# Nanobody recognition of a putative bacterial lipoprotein

The target was a putative periplasmic or secreted lipoprotein from bacteria.

Target sequence, possibly a single domain: MPKRYTSRELIKLAEEYGWELVSVKGDHHNFKHQESRFVVTIVHPQKDVPIGRAVNTVKKIKLEVK

Starting nanobody, numbered sequentially like the target: QVQLQESGGGLVQAGGSLRLSCAASERLFSAAGMGWFRQGPGKEREFAAAISKSGGSTYYADSVKGRFTISRDNDKNTVYLQMNSLKPDDTAVYYCAATYSRRARSLINEDYYIYWGQGTQVTVSS

A model of the two together, with the target as the first chain:
Amino acid sequence: MPKRYTSRELIKLAEEYGWELVSVKGDHHNFKHQESRFVVTIVHPQKDVPIGRAVNTVKKIKLEVK
Amino acid sequence: QVQLQESGGGLVQAGGSLRLSCAASERLFSAAGMGWFRQGPGKEREFAAAISKSGGSTYYADSVKGRFTISRDNDKNTVYLQMNSLKPDDTAVYYCAATYSRRARSLINEDYYIYWGQGTQVTVSS
């Protein structure tokens, strides 16, 4: 089974992989990484991130997408 | 990696004072509001005090108002909790925590806090 993520876990993961917070707009936390063209946006707090969004967000965080 | 480290806990007599410290990484400290939460024996963890990222706003639980003062020292990347007129009911593990949220209602709510220290024990004897 795929791991389920909280928004807190996703933010911690992003920062562990070198993503930096660039803005907070409402509950939307926006992160950038020097090696990525994406902006990763994490809605926080969210105790149960939908599995499809979490999988896609983790792939971007780990730099596994182009 | 350790993002927050509390210190300054210990045993103190009722009426006494303690100052807790919470050292943060520079990256986290510059981006975050900071809070202190506490958990007494057999109790749920509760809000005690918070300070905004800028340091311009402070918030206190009613049970500690007038006795506790939160402050931040940007040169040391450290938040302090000065605790005066301590009572046995203040006995708890005190946790430092950090949030990116900027709203007052969020600063008093533990669900908005992302990074947490391991806690420091404060024991107030009668």
């Amino acid at each position: 089974m795929p791991k389920r993520y909280t928004s807190r876990e996703l933010i911690k993961l992003a920062e562990e992989y070198g993503w930096e917070l660039v803005s907070v707009k409402g509950d939307h936390h926006n992160f950038k990484h020097q090696e990525s063209r994406f902006v990763v946006t994490i809605v926080h707090p969210q105790k149960d991130v939908p599995i499809g969004r979490a999988v896609n967000t983790v792939k971007k965080i780990k730099l596994e997408v182009k | 990696q350790v993002q927050l480290q509390e210190s300054g806990g210990g045993l103190v007599q009722a009426g006494g004072s303690l100052r807790l410290s919470c050292a943060a990484s520079e990256r986290l400290f510059s981006a975050a509001g900071m809070g202190w939460f506490r958990q007494g024996p057999g109790k749920e963890r509760e809000f005690a005090a918070a300070i905004s990222k800028s340091g311009g706003s402070t918030y206190y639980a009613d049970s500690v108002k007038g006795r506790f003062t939160i402050s931040r020292d940007n040169d040391k990347n450290t938040v302090y909790l000065q605790m005066n007129s301590l009572k046995p009911d203040d006995t708890a593990v005190y946790y430092c925590a950090a949030t990116y949220s900027r709203r007052a209602r969020s600063l008093i709510n533990e669900d908005y806090y992302i990074y947490w220290g391991q806690g420091t024990q404060v024991t107030v004897s009668s």

All structures came from models, and their binding effects were predicted rather than measured.

## Candidate 1

The first candidate changed the binder's Tyr100 to Leu and Tyr115 to Lys, both in CDR3. Each tyrosine had hydrogen-bonded to and rested against the target's helical Glu15. Tyr100 also met target Leu21 and His29, and Tyr115 met target Lys12.

In terms of predicted binding, this was a large step backward from the starting design. No reliable binding mode emerged. Leucine could not donate a hydrogen bond, and lysine may have been repelled by Lys12.

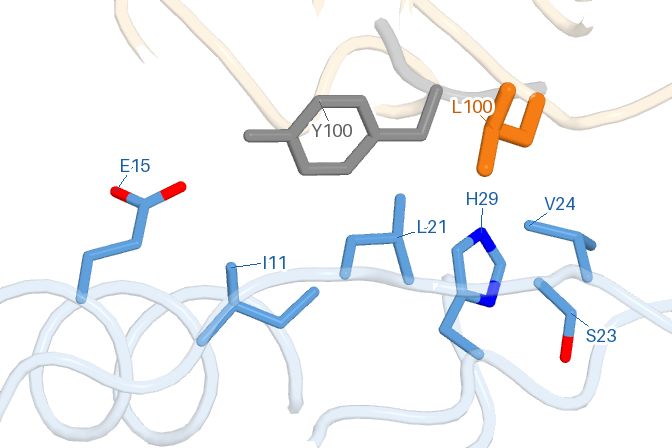
Tyr100 to Leu, with the old side chain gray, the new one orange, and target residues including Glu15, Leu21 and His29 blue. Dashes in these pictures mark polar contacts in a single prediction; the discussion ignores those that don't recur across predictions.

## Candidate 2

Binder Tyr112 was changed to Asp and Tyr115 to Asn. Tyr112 had lain against the target's loop residue Pro45 and made a backbone hydrogen bond with its His44, while Tyr115 had engaged target Lys12 and Glu15.

With these substitutions included, the binder was expected to underperform the current lead, still the starting design, by far. Its placement was uncertain. Short polar side chains probably could not replace the broad ring surfaces.

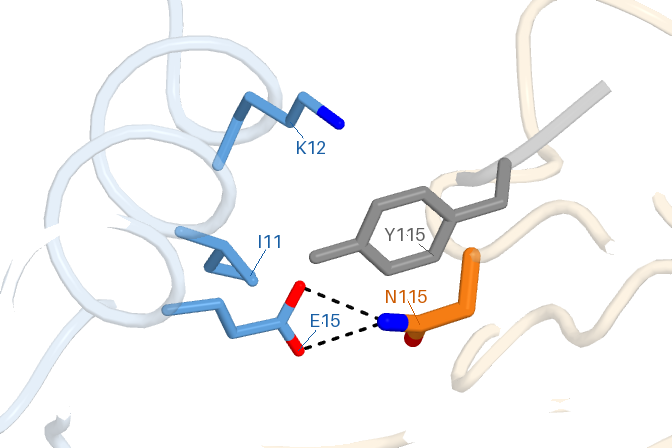
Tyr115 to Asn beside target Ile11, Lys12 and Glu15.

## Candidate 3

In the binder, Arg102 became Tyr and Asp111 became Ile. Arg102 had only grazed the target's strand residue Val24, whereas Asp111 had formed a salt bridge with target Lys47.

The predicted binding outlook was strongly negative against the current lead, and no dependable complex was obtained. Isoleucine could not pair with lysine, but the ring introduced at 102 may equally have been responsible.

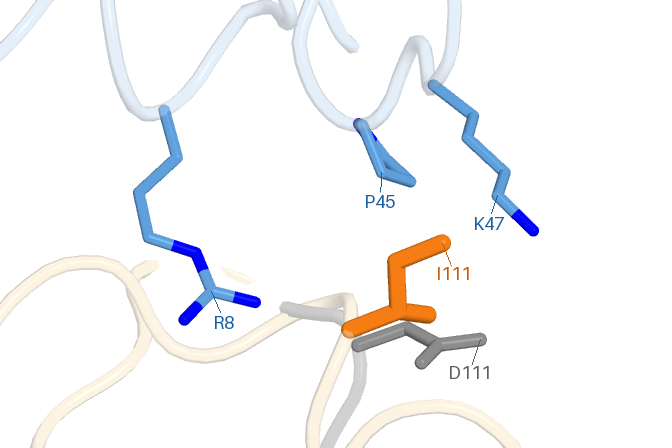
Asp111 to Ile near target Arg8, Pro45 and Lys47.

## Candidate 4

Binder Gly33 in CDR1 was changed to Ala, and Lys53 in CDR2 to Arg. Neither had touched the target consistently.

Once these substitutions were made, the binder was predicted to grip more tightly than the starting design, and it became the current lead. Neither new residue made lasting contact, although binder Arg102 now settled against target Val24. The effect was presumably indirect, perhaps because alanine restricted backbone motion, but the contacts did not establish a cause.

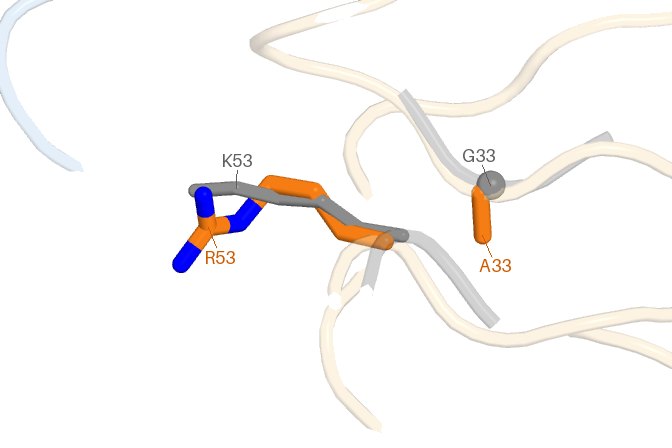
Gly33 to Ala and Lys53 to Arg, with no target residue close enough to be drawn.

## Candidate 5

Binder Ser101 was changed to Gln and Glu110 to Pro. Both CDR3 residues had lacked stable contact with the target.

For binding, the pair was modelled as a major setback from the current lead, with no trustworthy orientation on the target. Proline restricts the backbone and lacks an amide hydrogen, so it might have distorted the loop, though this candidate could not separate the two effects.

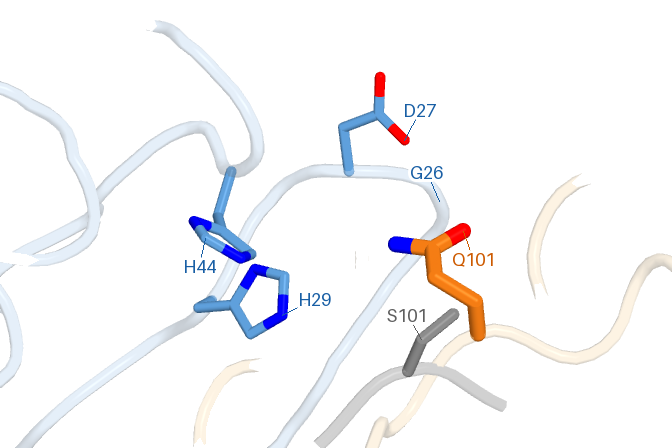
Ser101 to Gln near target Gly26, Asp27, His29 and His44.

## Candidate 6

This candidate changed binder Tyr112 to Ile and Tyr115 to Phe. The former had contacted target His44 and Pro45, and the latter target Lys12 and Glu15.

As long as it carried both, the binder was expected to fall far short of the current lead. The model could not place it with confidence. Phenylalanine lacked the hydroxyl for bonding to Glu15, and branched isoleucine may have fitted Pro45 less well than a flat ring.

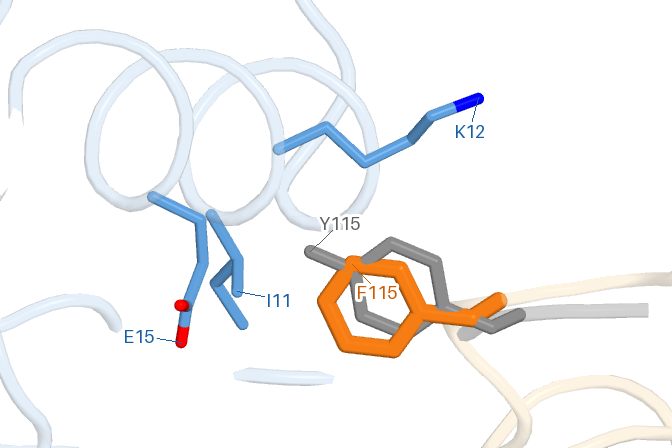
Tyr115 to Phe beside target Ile11, Lys12 and Glu15.

## Candidate 7

Binder Arg102 became Met and Arg103 became His. Arg102 had rested on target Val24, and Arg103 had formed a salt bridge with the target's loop residue Asp27.

The computed outlook for binding was much poorer than the current lead's, and the complex was ill defined. Histidine, shorter and mostly neutral, was unlikely to preserve the salt bridge, although methionine's share in the loss remained unknown.

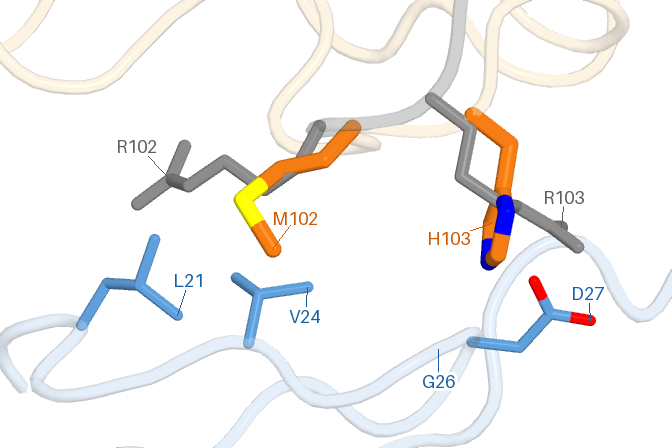
Arg102 to Met and Arg103 to His near target Leu21, Val24, Gly26 and Asp27.

## Candidate 8

Binder Arg103, the partner of target Asp27, was changed to Lys. Alongside it, binder Tyr115, which had engaged target Lys12 and Glu15, was changed to Gln.

With both in place, the predicted grip was far looser than the current lead's. No convincing arrangement was found. Lysine retained the charge and glutamine could still donate hydrogen bonds, which suggested that side-chain shape mattered at one or both sites.

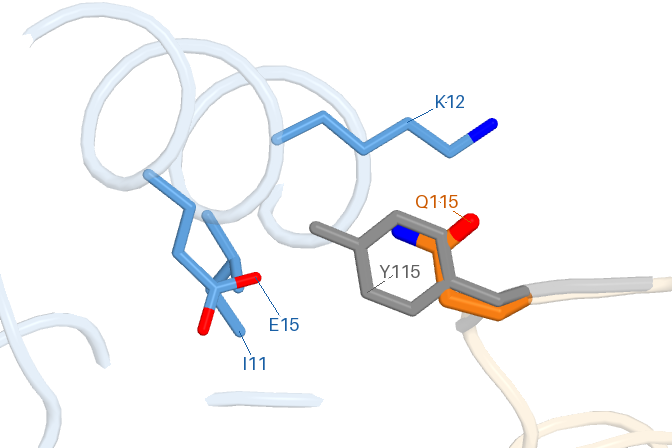
Tyr115 to Gln, laid onto the earlier design's pose, beside target Ile11, Lys12 and Glu15.

## Candidate 9

Binder Asp111 was changed to Tyr and Tyr113 to Phe. In the current lead, Asp111 only brushed target His44 and Pro45, and Tyr113 only brushed target Arg8.

In binding terms, the pair was predicted to be a long step backward from that lead. Tyr111 made glancing contact with target His44, Pro45 and Lys47, and Phe113 with Arg8. These small differences did not explain the loss, though removing a negative charge near Lys47 may have contributed.

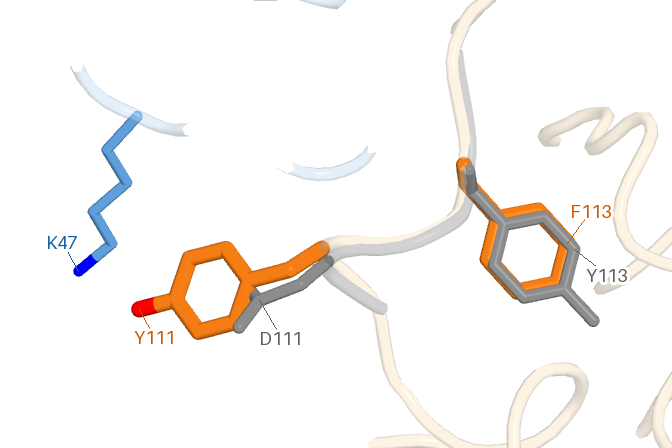
Asp111 to Tyr and Tyr113 to Phe, with target Lys47.

## Candidate 10

Binder Tyr112 and Tyr115 were each changed to Leu. They had contacted the target's His44 and Pro45, and its Lys12 and Glu15, respectively.

Carrying these leucines, the binder was expected to trail the current lead badly, and its position on the target was unresolved. Hydrophobicity alone apparently could not stand in for both tyrosines, with their flat rings and hydroxyl groups.

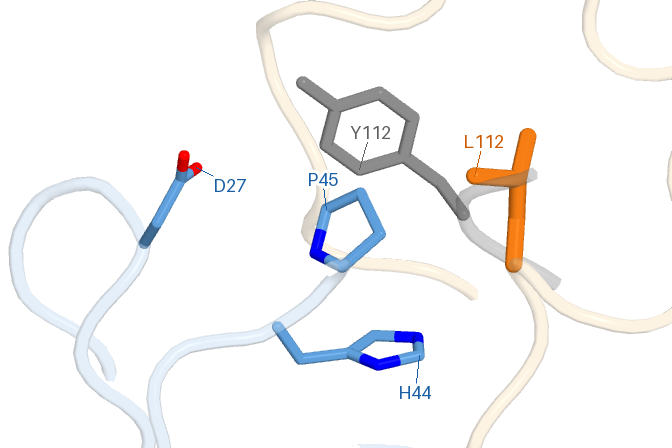
Tyr112 to Leu near target Asp27, His44 and Pro45.

## Candidate 11

Binder Tyr100 became Gly and Ile114 became Val. Tyr100 had engaged target Glu15, Leu21 and His29. Ile114 had nestled against target Ile11, Lys12 and His44 and made a backbone hydrogen bond with target Arg8.

The modelled binding outlook was far worse than for the current lead, with no credible docking geometry. Both substitutions removed packing surface, and losing the whole tyrosine side chain was plausibly costlier than shortening isoleucine by one carbon.

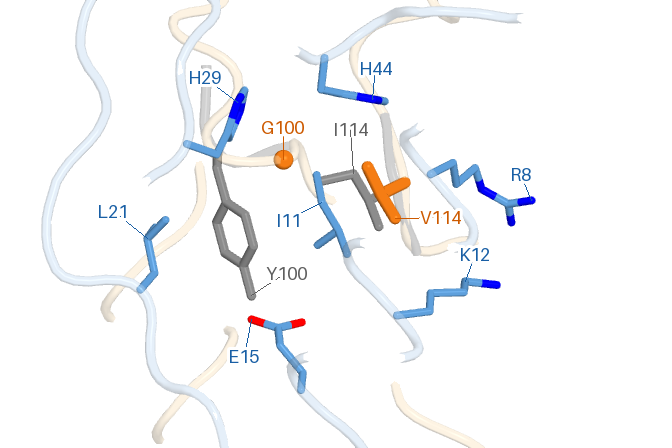
Tyr100 to Gly and Ile114 to Val, laid onto the earlier design's pose, among target residues including Ile11, Glu15, Leu21 and His44.

## Candidate 12

Binder Tyr100 was changed to Phe and Tyr112 to Arg. Tyr100 had hydrogen-bonded to target Glu15 beside Leu21 and His29, while Tyr112 had met target His44 and Pro45.

After these substitutions, the binder was predicted to hold on much more loosely than the current lead. The binding mode was indeterminate. Phenylalanine gave up the hydroxyl available to Glu15, and flexible, charged arginine may have suited Pro45 poorly.

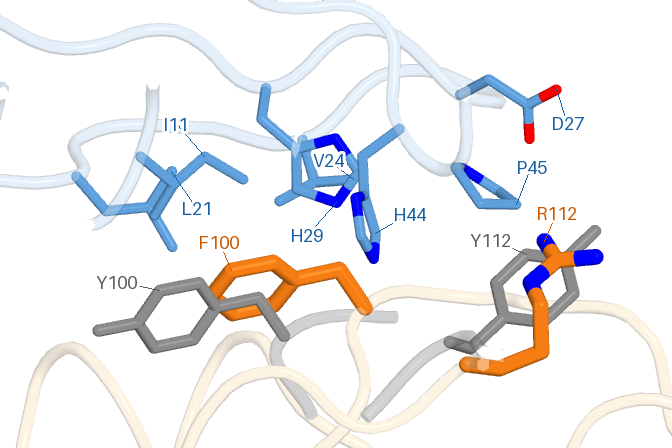
Tyr100 to Phe and Tyr112 to Arg near target residues including Leu21, His29, His44 and Pro45.

## Candidate 13

Binder Arg102, which had lain against target Val24, was changed to Gly. Binder Tyr115, which had contacted target Lys12 and hydrogen-bonded to target Glu15, was changed to Trp.

Predicted binding took a large step backward from the current lead. Gly102 made no persistent contact, and Trp115 still leaned on Lys12 and Glu15 but lacked the hydrogen bond. Aromatic packing may have been insufficient without that bond, although glycine could also have loosened the loop.

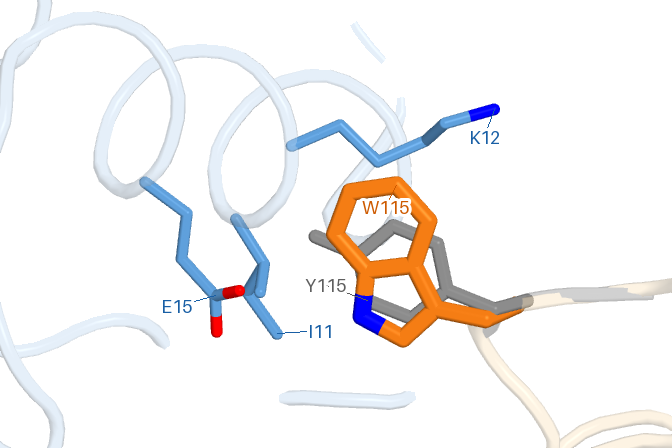
Tyr115 to Trp beside target Ile11, Lys12 and Glu15.

## Candidate 14

In the binder's CDR1, Ala31 was changed to Asn and Ala32 to Ser. Neither alanine had maintained contact with the target.

With this pair included, the binder was expected to outbind the current lead, which it replaced. Asn31 now rested against the target's strand residue Leu21, while Ser32 remained without steady contact. The longer asparagine probably extended the interface beside binder Tyr100, though its contribution was not isolated.

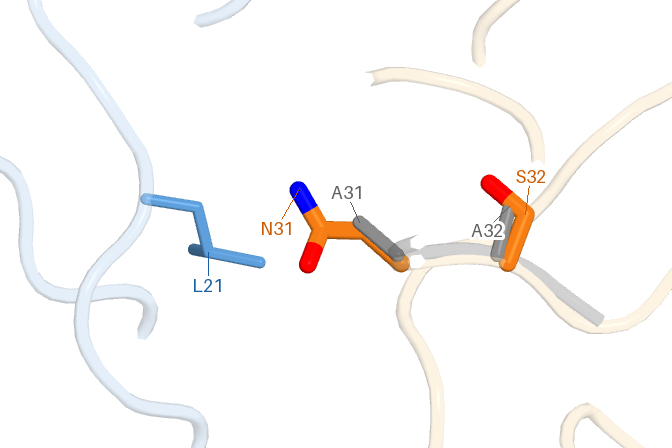
Ala31 to Asn and Ala32 to Ser, with target Leu21.

## Candidate 15

Binder Tyr100 became Trp and Arg102 became Lys. The tyrosine had engaged target Glu15, Leu21 and His29, and the arginine target Val24.

The binding forecast was strongly unfavorable relative to the current lead, and no well-defined complex resulted. Lysine conserved the charge, so the likelier difficulty was the bulkier indole, whose hydrogen-bond donor lies in a different position from tyrosine's.

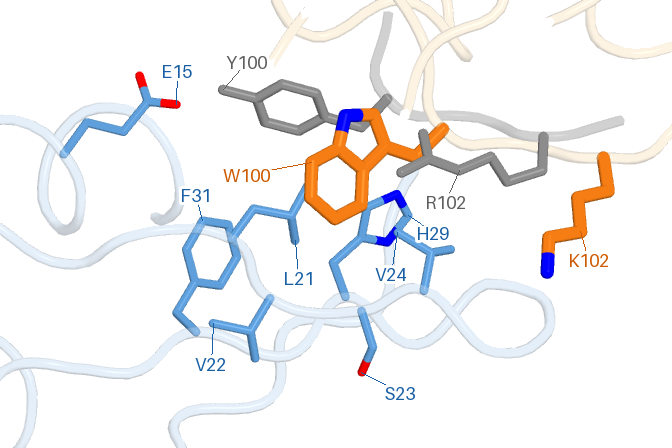
Tyr100 to Trp and Arg102 to Lys near target residues including Glu15, Leu21, Val24 and His29.

## Candidate 16

Binder Ser101 was changed to Gln and Arg102 to Asp. Ser101 had made no sustained contact, and Arg102 had rested on target Val24.

Once both were made, the modelled grip was tighter than the current lead's, and this candidate succeeded it. Gln101 hydrogen-bonded to target Asp27 and to the backbone of target Gly26 and His44, while lying against target His29. Asp102 made no regular contact, and binder Arg103 lost its salt bridge with Asp27.

Glutamine's long reach and its amide, both donor and acceptor, probably outweighed those losses. Its presence here also pointed to proline as the liability in candidate 5, although the other residues differed too.

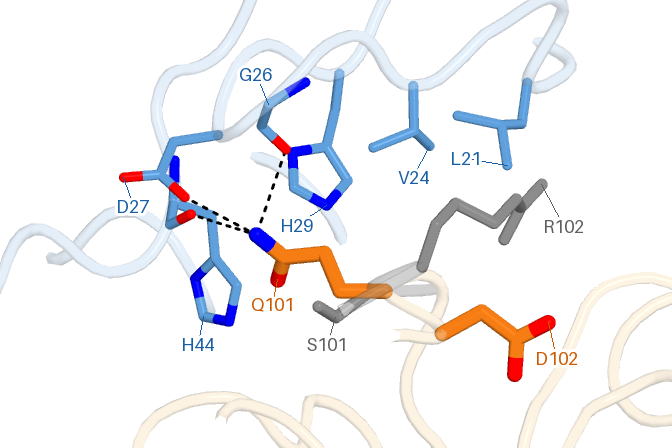
Ser101 to Gln and Arg102 to Asp near target residues including Gly26, Asp27, His29 and His44.

## Candidate 17

Binder Tyr100 was changed to Asp and Gln101 to Leu. Tyr100 had engaged target Glu15, Leu21 and His29, and Gln101 had linked target Gly26, Asp27 and His44 while touching His29.

In terms of computed binding, this was a severe retreat from the current lead. No placement could be trusted. Aspartate was liable to repel Glu15, and leucine's side chain could not reproduce glutamine's hydrogen bonds.

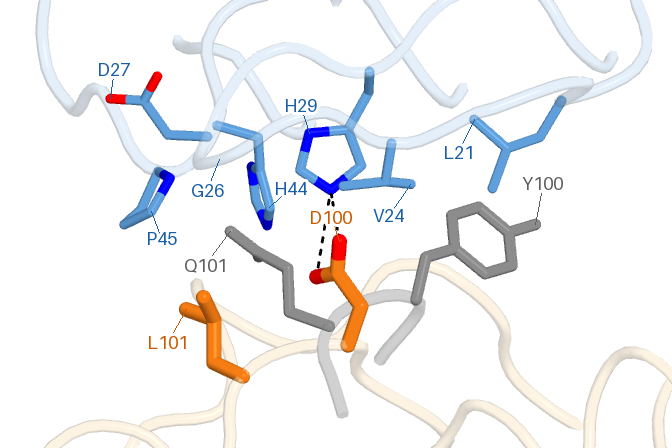
Tyr100 to Asp and Gln101 to Leu near target residues including Leu21, Asp27, His29 and His44.

## Candidate 18

Binder Tyr100 became Arg and Asp111 became Thr. Tyr100 had contacted target Glu15, Leu21 and His29, whereas Asp111 had only skimmed target His44, Pro45 and Lys47.

So long as both were present, the binder was predicted to lag far behind the current lead, and its orientation stayed uncertain. Arginine could in principle pair with Glu15 but may have fitted poorly against Leu21 and His29. Threonine also removed a charge near Lys47.

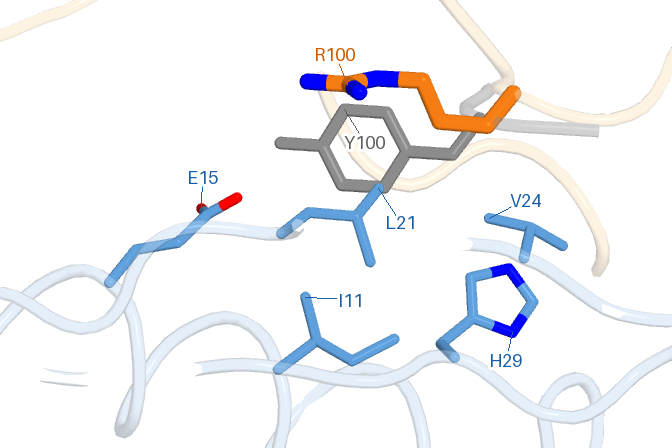
Tyr100 to Arg near target Ile11, Glu15, Leu21, Val24 and His29.

## What the predictions favored

The best design was candidate 16, which had a confidently modelled interface and was predicted to bind far better than the starting nanobody. It carried Ala31 to Asn, Ala32 to Ser, Gly33 to Ala, Lys53 to Arg, Ser101 to Gln and Arg102 to Asp.

Final sequence: QVQLQESGGGLVQAGGSLRLSCAASERLFSNSAMGWFRQGPGKEREFAAAISRSGGSTYYADSVKGRFTISRDNDKNTVYLQMNSLKPDDTAVYYCAATYQDRARSLINEDYYIYWGQGTQVTVSS

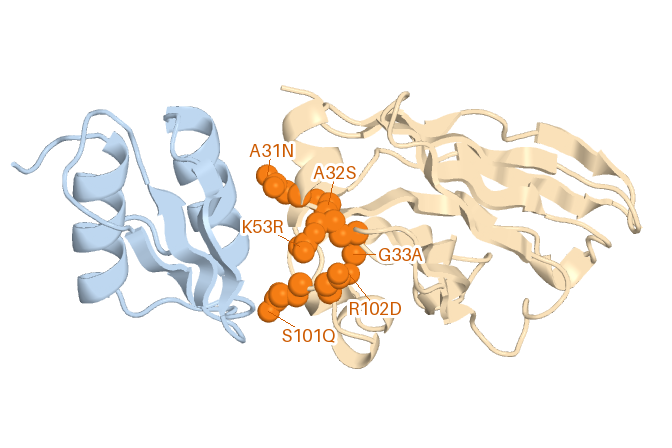
The final complex, with the target pale blue, the binder pale orange and side chains that differ from the start as orange spheres.

Along the target's helix, the predictions favored surrounding Glu15 with the binder's positively charged Arg27 and the hydroxyl-bearing rings of Tyr100 and Tyr115. Binder Ile114 supplied hydrophobic packing against target Ile11 and His44, and a backbone hydrogen bond with target Arg8.

At the target's loops, they favored a long, neutral amide at binder position 101, reaching Gly26, Asp27 and His44, and tyrosine at 112 against Pro45. Binder Asn31 added contact with target Leu21. The Val24 contact and the Asp27 salt bridge proved dispensable in the final design.

Every candidate that replaced binder Tyr100, Tyr112 or Tyr115 was predicted to bind far worse, as was every one that replaced Asp111 or introduced proline at 110. Because substitutions came in pairs, these were cautions rather than individual verdicts. Overall, the predictions favored leaving the tyrosine anchors intact and making gains at nearby positions that had little contact with the target.